# Designing a minibinder against a DUF7673 protein

The surface this binder covers is mostly helical, with a tryptophan, a tyrosine and a few aliphatic side chains set among polar and charged groups. It belongs to the target, a DUF7673 domain-containing protein from Pseudomonadota.

Target sequence: MEKITVGERAALERLIGHAQRETGQARRVADFLLAWWNPSNCGGFDITTAWGLDEEIAADVVTVFGLAVRCNSYPDTLGYKNQFEHIVRAWRPELVS

Starting minibinder, 63 residues: MSVEERAERRVAEYFEERKAEEPGVPDDDLSDYVVDKVLAEFGAYFQRADILLAFLRVVSRRQ

In silico complex, binder last:
């Protein structure tokens, strides 16, 4: 597998930042990230949810979807454990209580 | 007892054992150790995030 590119990492970090906010788009981005991180407990991603994303955020989702497909693994090795924990607490609190 | 319940019990057991050995370490800093130990035992059933969620529940209930 090829290394994560600078562009892919930047897109992922922007999405992770968005998912930690309390905006309506933050929930949609969190749904996407959590479907990759832990689909069995966090659920899948409804593609049409992306219709509610600003164009720039939606483009980052496409970039990171390609990364997830290419790496063929969960994002555990990419170094964002604490951020994913915060996202889970914010958007799936029932899973950690 | 389901496999999920057994894994969460093992998380709690490893957590309390490690906490007793290193009482000054914050609870959240024990996550990698505990998750790795339980994942080694239960990796046929669970991805890493499943065990991390169990760890977060164990820490939450302790408080």
């Amino acid at each position: 597998m090829e290394k994560i590119t600078v562009g892919e990492r930047a897109a992922l970090e922007r999405l992770i930042g968005h998912a930690q906010r309390e905006t309506g788009q933050a929930r949609r981005v969190a749904d996407f990230l959590l479907a990759w991180w832990n689909p069995s407990n966090c659920g899948g991603f409804d593609i049409t949810t992306a219709w509610g994303l600003d164009e720039e955020i939606a483009a980052d989702v496409v970039t990171v979807f390609g990364l997830a497909v290419r790496c063929n693994s969960y994002p555990d090795t990419l170094g964002y454990k604490n951020q994913f924990e915060h996202i889970v607490r914010a958007w799936r609190p029932e899973l950690v209580s | 007892m389901s496999v999920e319940e057994r894994a969460e019990r093992r998380v709690a057991e490893y957590f309390e054992e490690r906490k007793a050995e290193e009482p000054g370490v914050p609870d959240d800093d024990l996550s990698d150790y505990v998750v790795d130990k339980v994942l080694a035992e239960f990796g046929a059933y669970f991805q890493r995030a499943d065990i991390l969620l169990a760890f977060l529940r164990v820490v939450s209930r302790r408080q």

All structures and outcomes here are computed, and none is measured in a laboratory. Each round makes substitutions in the parent sequence, meaning the best binder so far, and is judged against it.

## Round 1

Binder Gln47 hydrogen-bonds to target Trp37, Asn38 and Tyr74, while Ala49 touches Trp37 and Asn38, and Leu52 touches Trp37 and Glu85. What does Gln47Thr + Ala49Asn + Leu52Phe do?

Prediction: The combination is predicted to be tolerated, and the parent sequence stays. Thr47 loses the glutamine's hydrogen bonds, but Asn49 bonds to target Trp37 and Phe52 reaches target Lys81, so gains may offset losses.

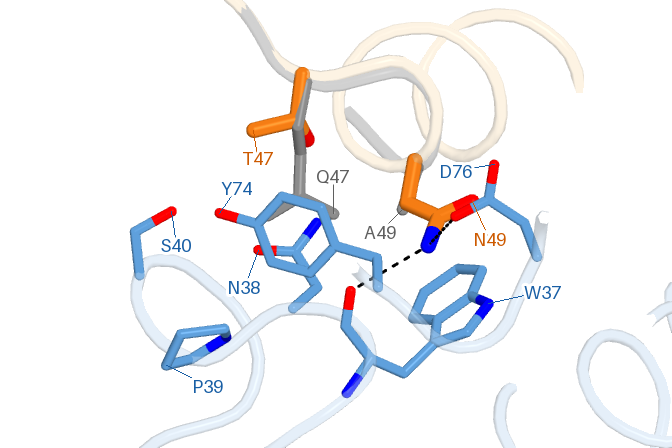
Gln47Thr and Ala49Asn near target Trp37, Asn38 and Tyr74, with old side chains gray, new ones orange and target residues blue. Only one of the repeated predictions is pictured each time, with dashes for its possible hydrogen bonds; only those that persist from model to model count as bonds in the text.

## Round 2

Binder Leu53 rests against target Trp37, Asn41 and Leu95. How does Leu53Thr fare?

Prediction: It is predicted to be severely damaging and is discarded. No reliable binding arrangement emerges. Threonine is probably too small and polar for this largely nonpolar patch.

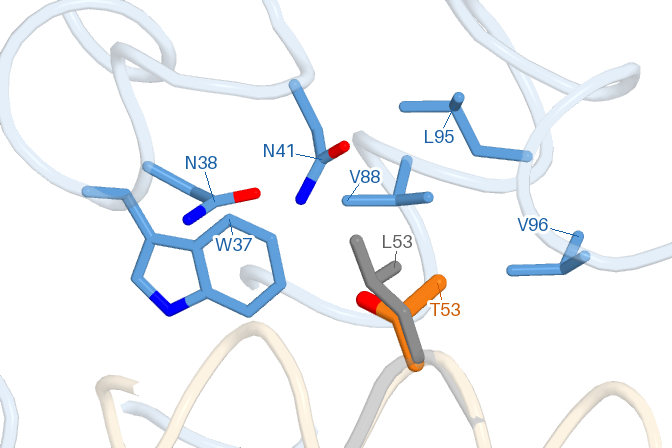
Leu53Thr laid onto the parent's pose, near target Trp37, Asn41 and Leu95.

## Round 3

Binder Ala49, in helix 3, touches target Trp37 and Asn38. What follows from Ala49Ser?

Prediction: Serine is predicted to be advantageous and enters the parent sequence. It keeps both contacts and adds hydrogen bonds to Asn38 and the Trp37 backbone. These likely outweigh losses elsewhere, including the salt bridge from binder Asp32 to target Lys81.

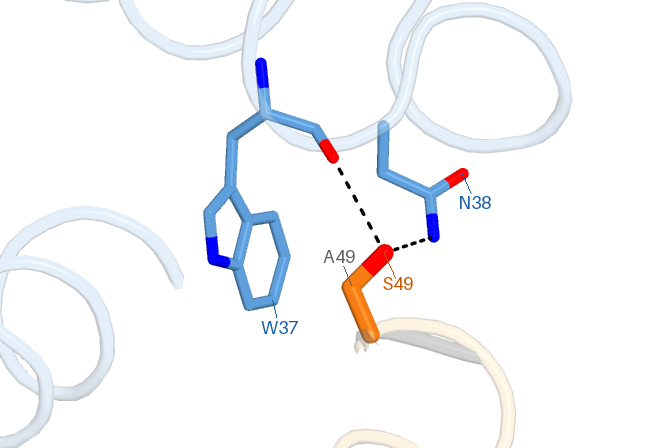
Ala49Ser beside target Trp37 and Asn38.

## Round 4

Binder Glu16 and Pro26 have no consistent target contact, and Leu52 now only grazes target Trp37, Lys81 and Glu85. What is the effect of Glu16Asp + Pro26Ser + Leu52Ala?

Prediction: Together they are predicted to be advantageous, and all are carried forward. Ala52 sits against target Trp37 and Glu85, while binder Ser31 moves its hydrogen bond from target Lys81 to Glu85. Alanine may allow a closer fit, although no single substitution can be credited.

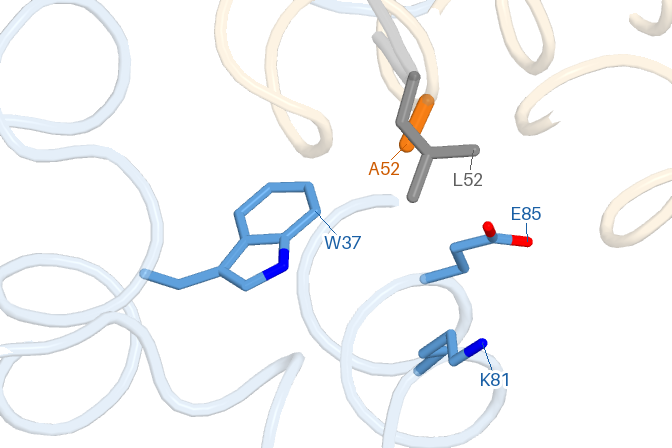
Leu52Ala among target Trp37, Lys81 and Glu85.

## Round 5

Binder Ser60, late in helix 3, brushes target Val96 and Ser97. How does Ser60Val compare?

Prediction: Valine is predicted to be tolerated but is not adopted. It leans on target Val96, a contact that may be too peripheral to matter.

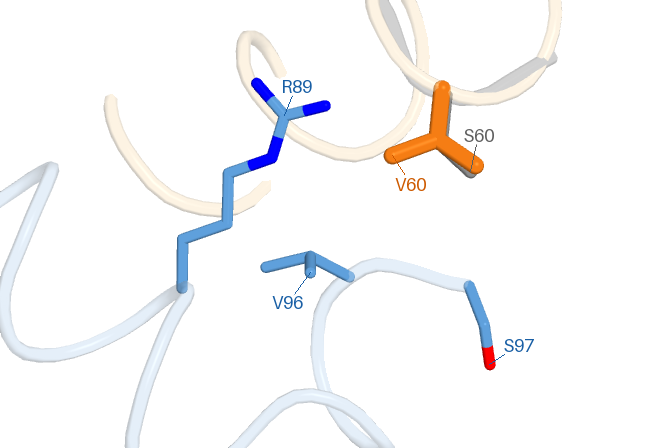
Ser60Val near target Arg89, Val96 and Ser97.

## Round 6

Binder Leu53 currently lies against target Trp37, Asn41 and Val88. What happens with Leu53Ile?

Prediction: The substitution is predicted to be advantageous and is kept. Isoleucine still meets Trp37 and Asn41, and touches target Leu95 in place of Val88. Its shape may suit the patch better. Threonine branches at the same carbon, so nonpolar bulk probably matters too.

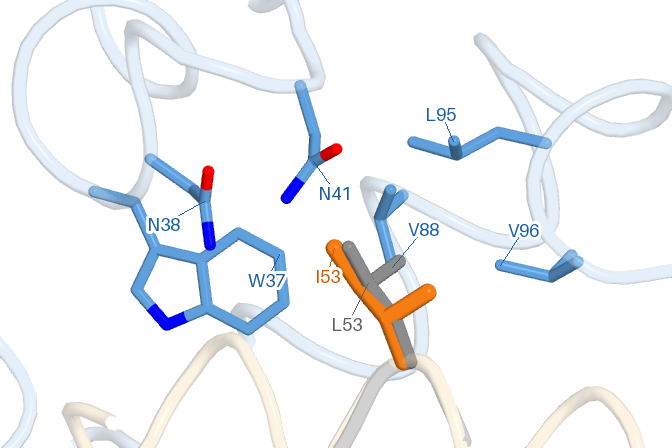
Leu53Ile among target Trp37, Asn41, Val88 and Leu95.

## Round 7

Binder Ala52 contacts target Trp37 and Glu85. What does Ala52Lys do?

Prediction: Lysine is predicted to be highly damaging, so alanine stays. The binder docks differently, with Lys52 against target Val96 and bonded to the backbone of target Ser97. The original site probably cannot house a long, charged side chain, even with a glutamate nearby.

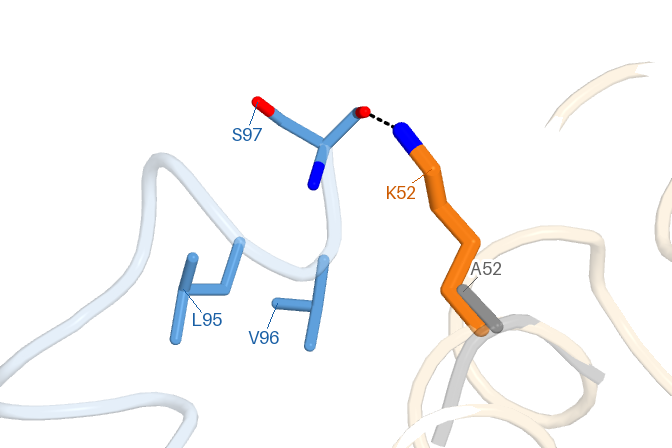
Ala52Lys near target Leu95, Val96 and Ser97, with the old binder laid onto the new pose.

## Round 8

Binder Asp28, in helix 2, touches target Asn82 and hydrogen-bonds to target His86. How does Asp28Asn fare?

Prediction: This change is predicted to be damaging and is dropped. Asn28 still touches Asn82 but loses the His86 bond, suggesting that a carboxylate is the better partner for the histidine.

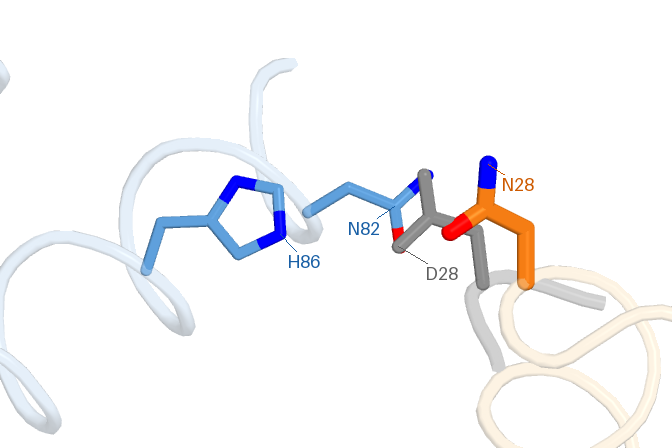
Asp28Asn beside target Asn82 and His86.

## Round 9

Binder Arg48, at the start of helix 3, lies against target Asp76 and Lys81. What comes of Arg48Ser?

Prediction: Ser48 is predicted to be advantageous and joins the parent sequence. It hydrogen-bonds to Asp76 and removes a positive charge from beside Lys81, which likely relieves repulsion. Binder Ser31 also regains its bond to that lysine.

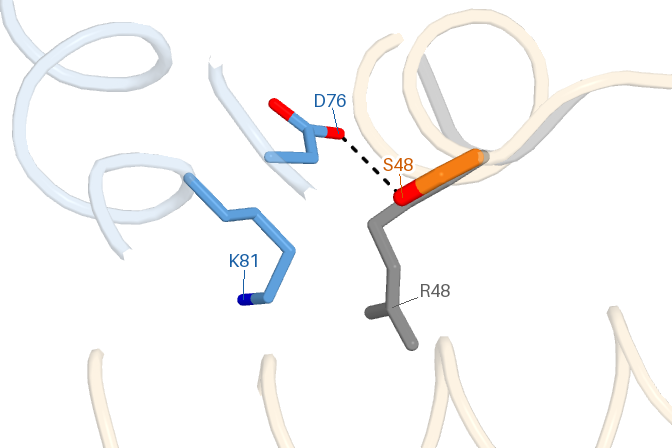
Arg48Ser beside target Asp76 and Lys81.

## Round 10

Binder Ser48 hydrogen-bonds to target Asp76. How does Ser48Asn compare?

Prediction: Asparagine is predicted to be tolerated, and serine remains. Asn48 bonds to both target Asp76 and Lys81, but the lysine trades its links to binder Ser31 and Asp32 for one to binder Asp36, possibly an even exchange.

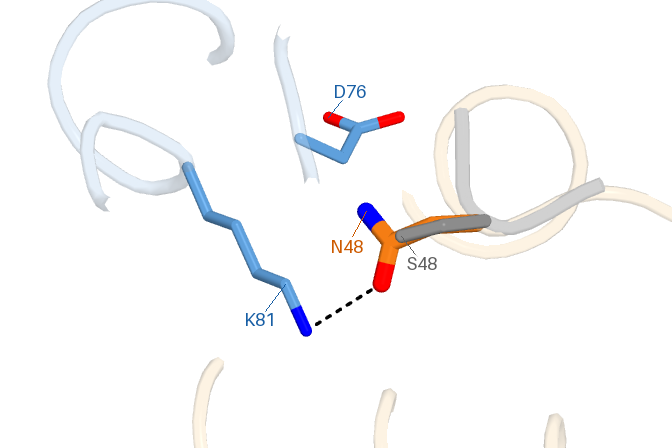
Ser48Asn beside target Asp76 and Lys81.

## Round 11

Binder Arg61 hydrogen-bonds to the backbone of target Ser97. What does Arg61Ser do?

Prediction: It is predicted to be neutral, leaving the parent sequence unchanged. Ser61 makes no lasting contact, so this bond near the ends of both chains probably contributes little.

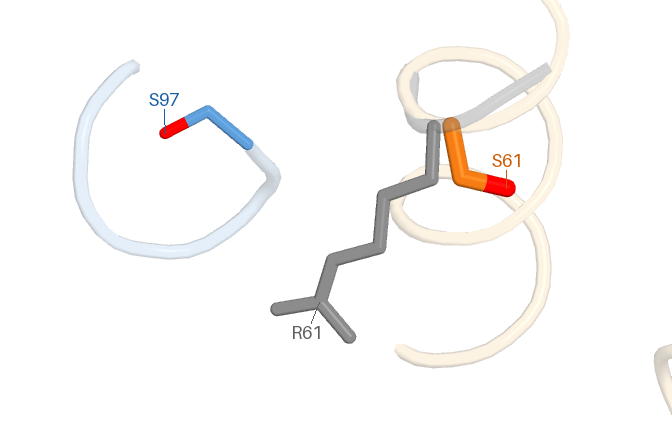
Arg61Ser near target Ser97.

## Round 12

Binder Ser49 hydrogen-bonds to the target at Asn38 and the Trp37 backbone. What follows from Ser49Asn?

Prediction: Asparagine here is predicted to be strongly damaging and is rejected. It keeps the Trp37 bond and reaches target Tyr74 and Asp76, but both it and binder Asp50 lose their bonds to Asn38, a possible cause. Asn49 is tolerated within the round 1 combination, so its cost seems to depend on its neighbours and on what it replaces.

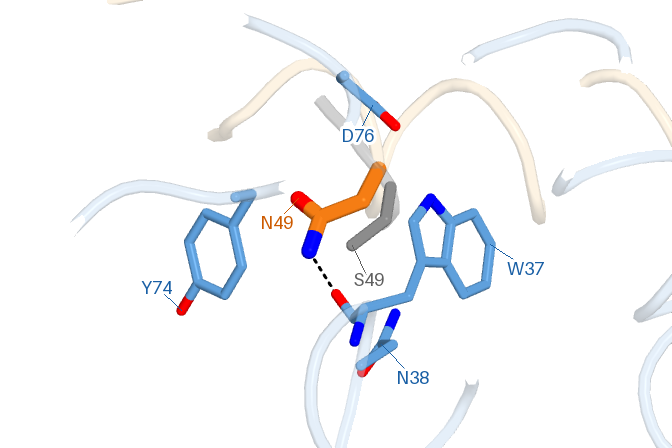
Ser49Asn among target Trp37, Asn38, Tyr74 and Asp76.

## Round 13

Binder Asp28 contacts target Asn82 and His86, Ala52 meets target Trp37 and Glu85, and Leu56 meets target Glu85 and Val96. What is the effect of Asp28Asn + Ala52Tyr + Leu56Tyr?

Prediction: The set is predicted to be very damaging and is discarded. Asn28 bonds to target Lys81 instead of His86, Tyr52 lies against target Asp76 and Lys81, and Tyr56 spreads onto target Trp37 and Val88. The rings may push the helices out of position, but the effects cannot be separated, and Asp28Asn is unfavorable even alone.

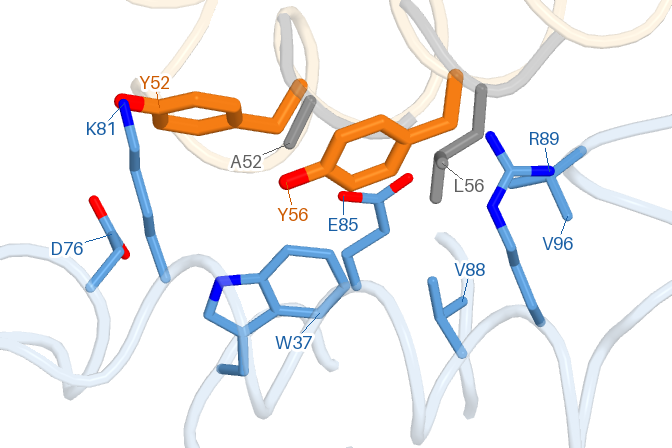
Leu56Tyr and Ala52Tyr near target Trp37, Lys81, Glu85 and Val96.

## Round 14

Binder Gln47, in a loop, now touches only target Tyr74. How does Gln47Leu fare?

Prediction: Leucine is predicted to be tolerated and is not retained. It also rests on Tyr74, which suggests that this contact needs no amide.

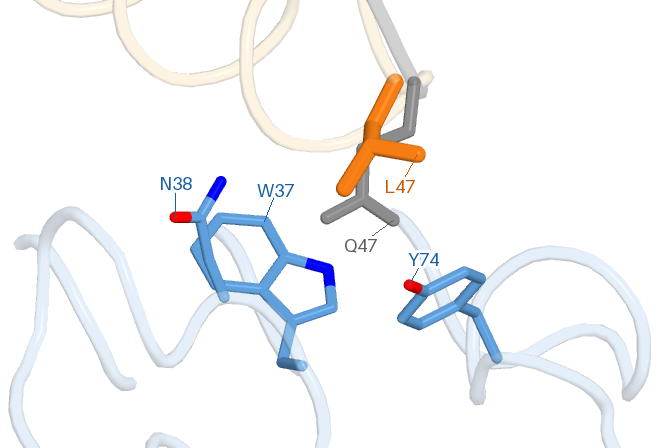
Gln47Leu near target Trp37, Asn38 and Tyr74.

## Round 15

Binder Val35, in helix 2, sits against target Lys81. What happens with Val35Asp?

Prediction: Aspartate is predicted to be severely damaging, so valine stays. Asp35 still touches Lys81, and the contacts do not explain the result. A charge may be costly at a partly buried position.

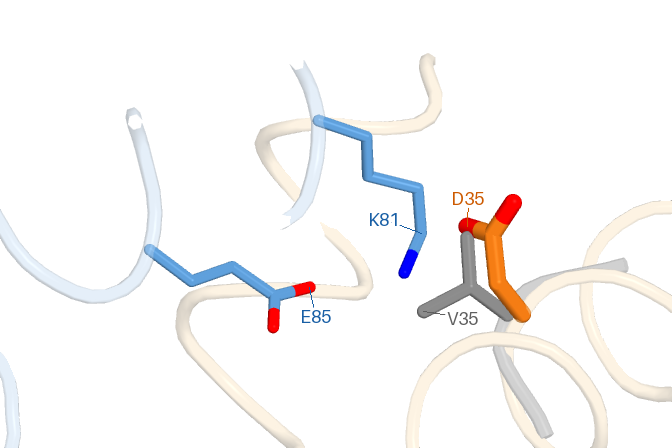
Val35Asp near target Lys81 and Glu85.

## Round 16

Binder Asp28 touches target Asn82, bonds to target His86 and lies near target Glu85. What does Asp28Leu do?

Prediction: The substitution is predicted to be highly damaging and is not kept. Leu28 retains only the Asn82 contact. As with asparagine, losing the His86 bond likely outweighs any relief of repulsion from Glu85.

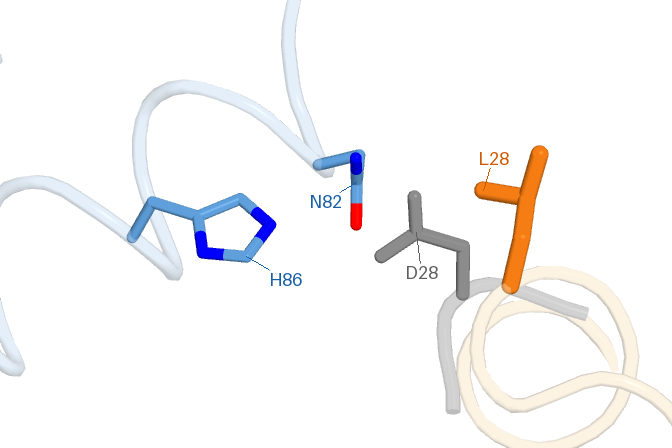
Asp28Leu beside target Asn82 and His86.

## What the target wants

The best design carries Glu16Asp + Pro26Ser + Arg48Ser + Ala49Ser + Leu52Ala + Leu53Ile. Its interface is confidently modelled and predicted to be far better than the starting one.

Final sequence: MSVEERAERRVAEYFDERKAEEPGVSDDDLSDYVVDKVLAEFGAYFQSSDIAIAFLRVVSRRQ

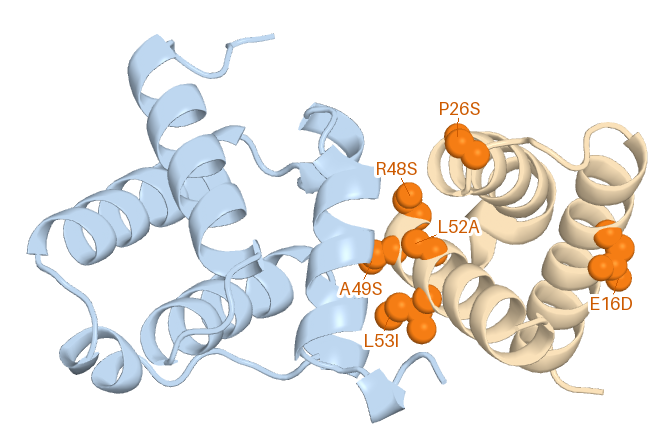
The final complex, with the target pale blue, the binder pale orange and side chains that differ from the start as orange spheres.

On binder helix 3, the predictions favor a small, uncharged polar residue at 48 for target Asp76, and serine at 49 for target Trp37 and Asn38. Nonpolar Ala52, Ile53 and Leu56 then cover the target from Trp37 to Leu95 and Val96. On helix 2, they favor Asp28 facing target His86 and Val35 against target Lys81, which binder Ser31 and Asp32 also engage. Binder positions 47, 60 and 61 appear more forgiving.

The predictions argue against arginine at 48, threonine at 53, lysine at 52, aspartate at 35 and removing the carboxylate at 28. They also disfavor exchanging Ser49 for asparagine and, less certainly, placing tyrosines at both 52 and 56.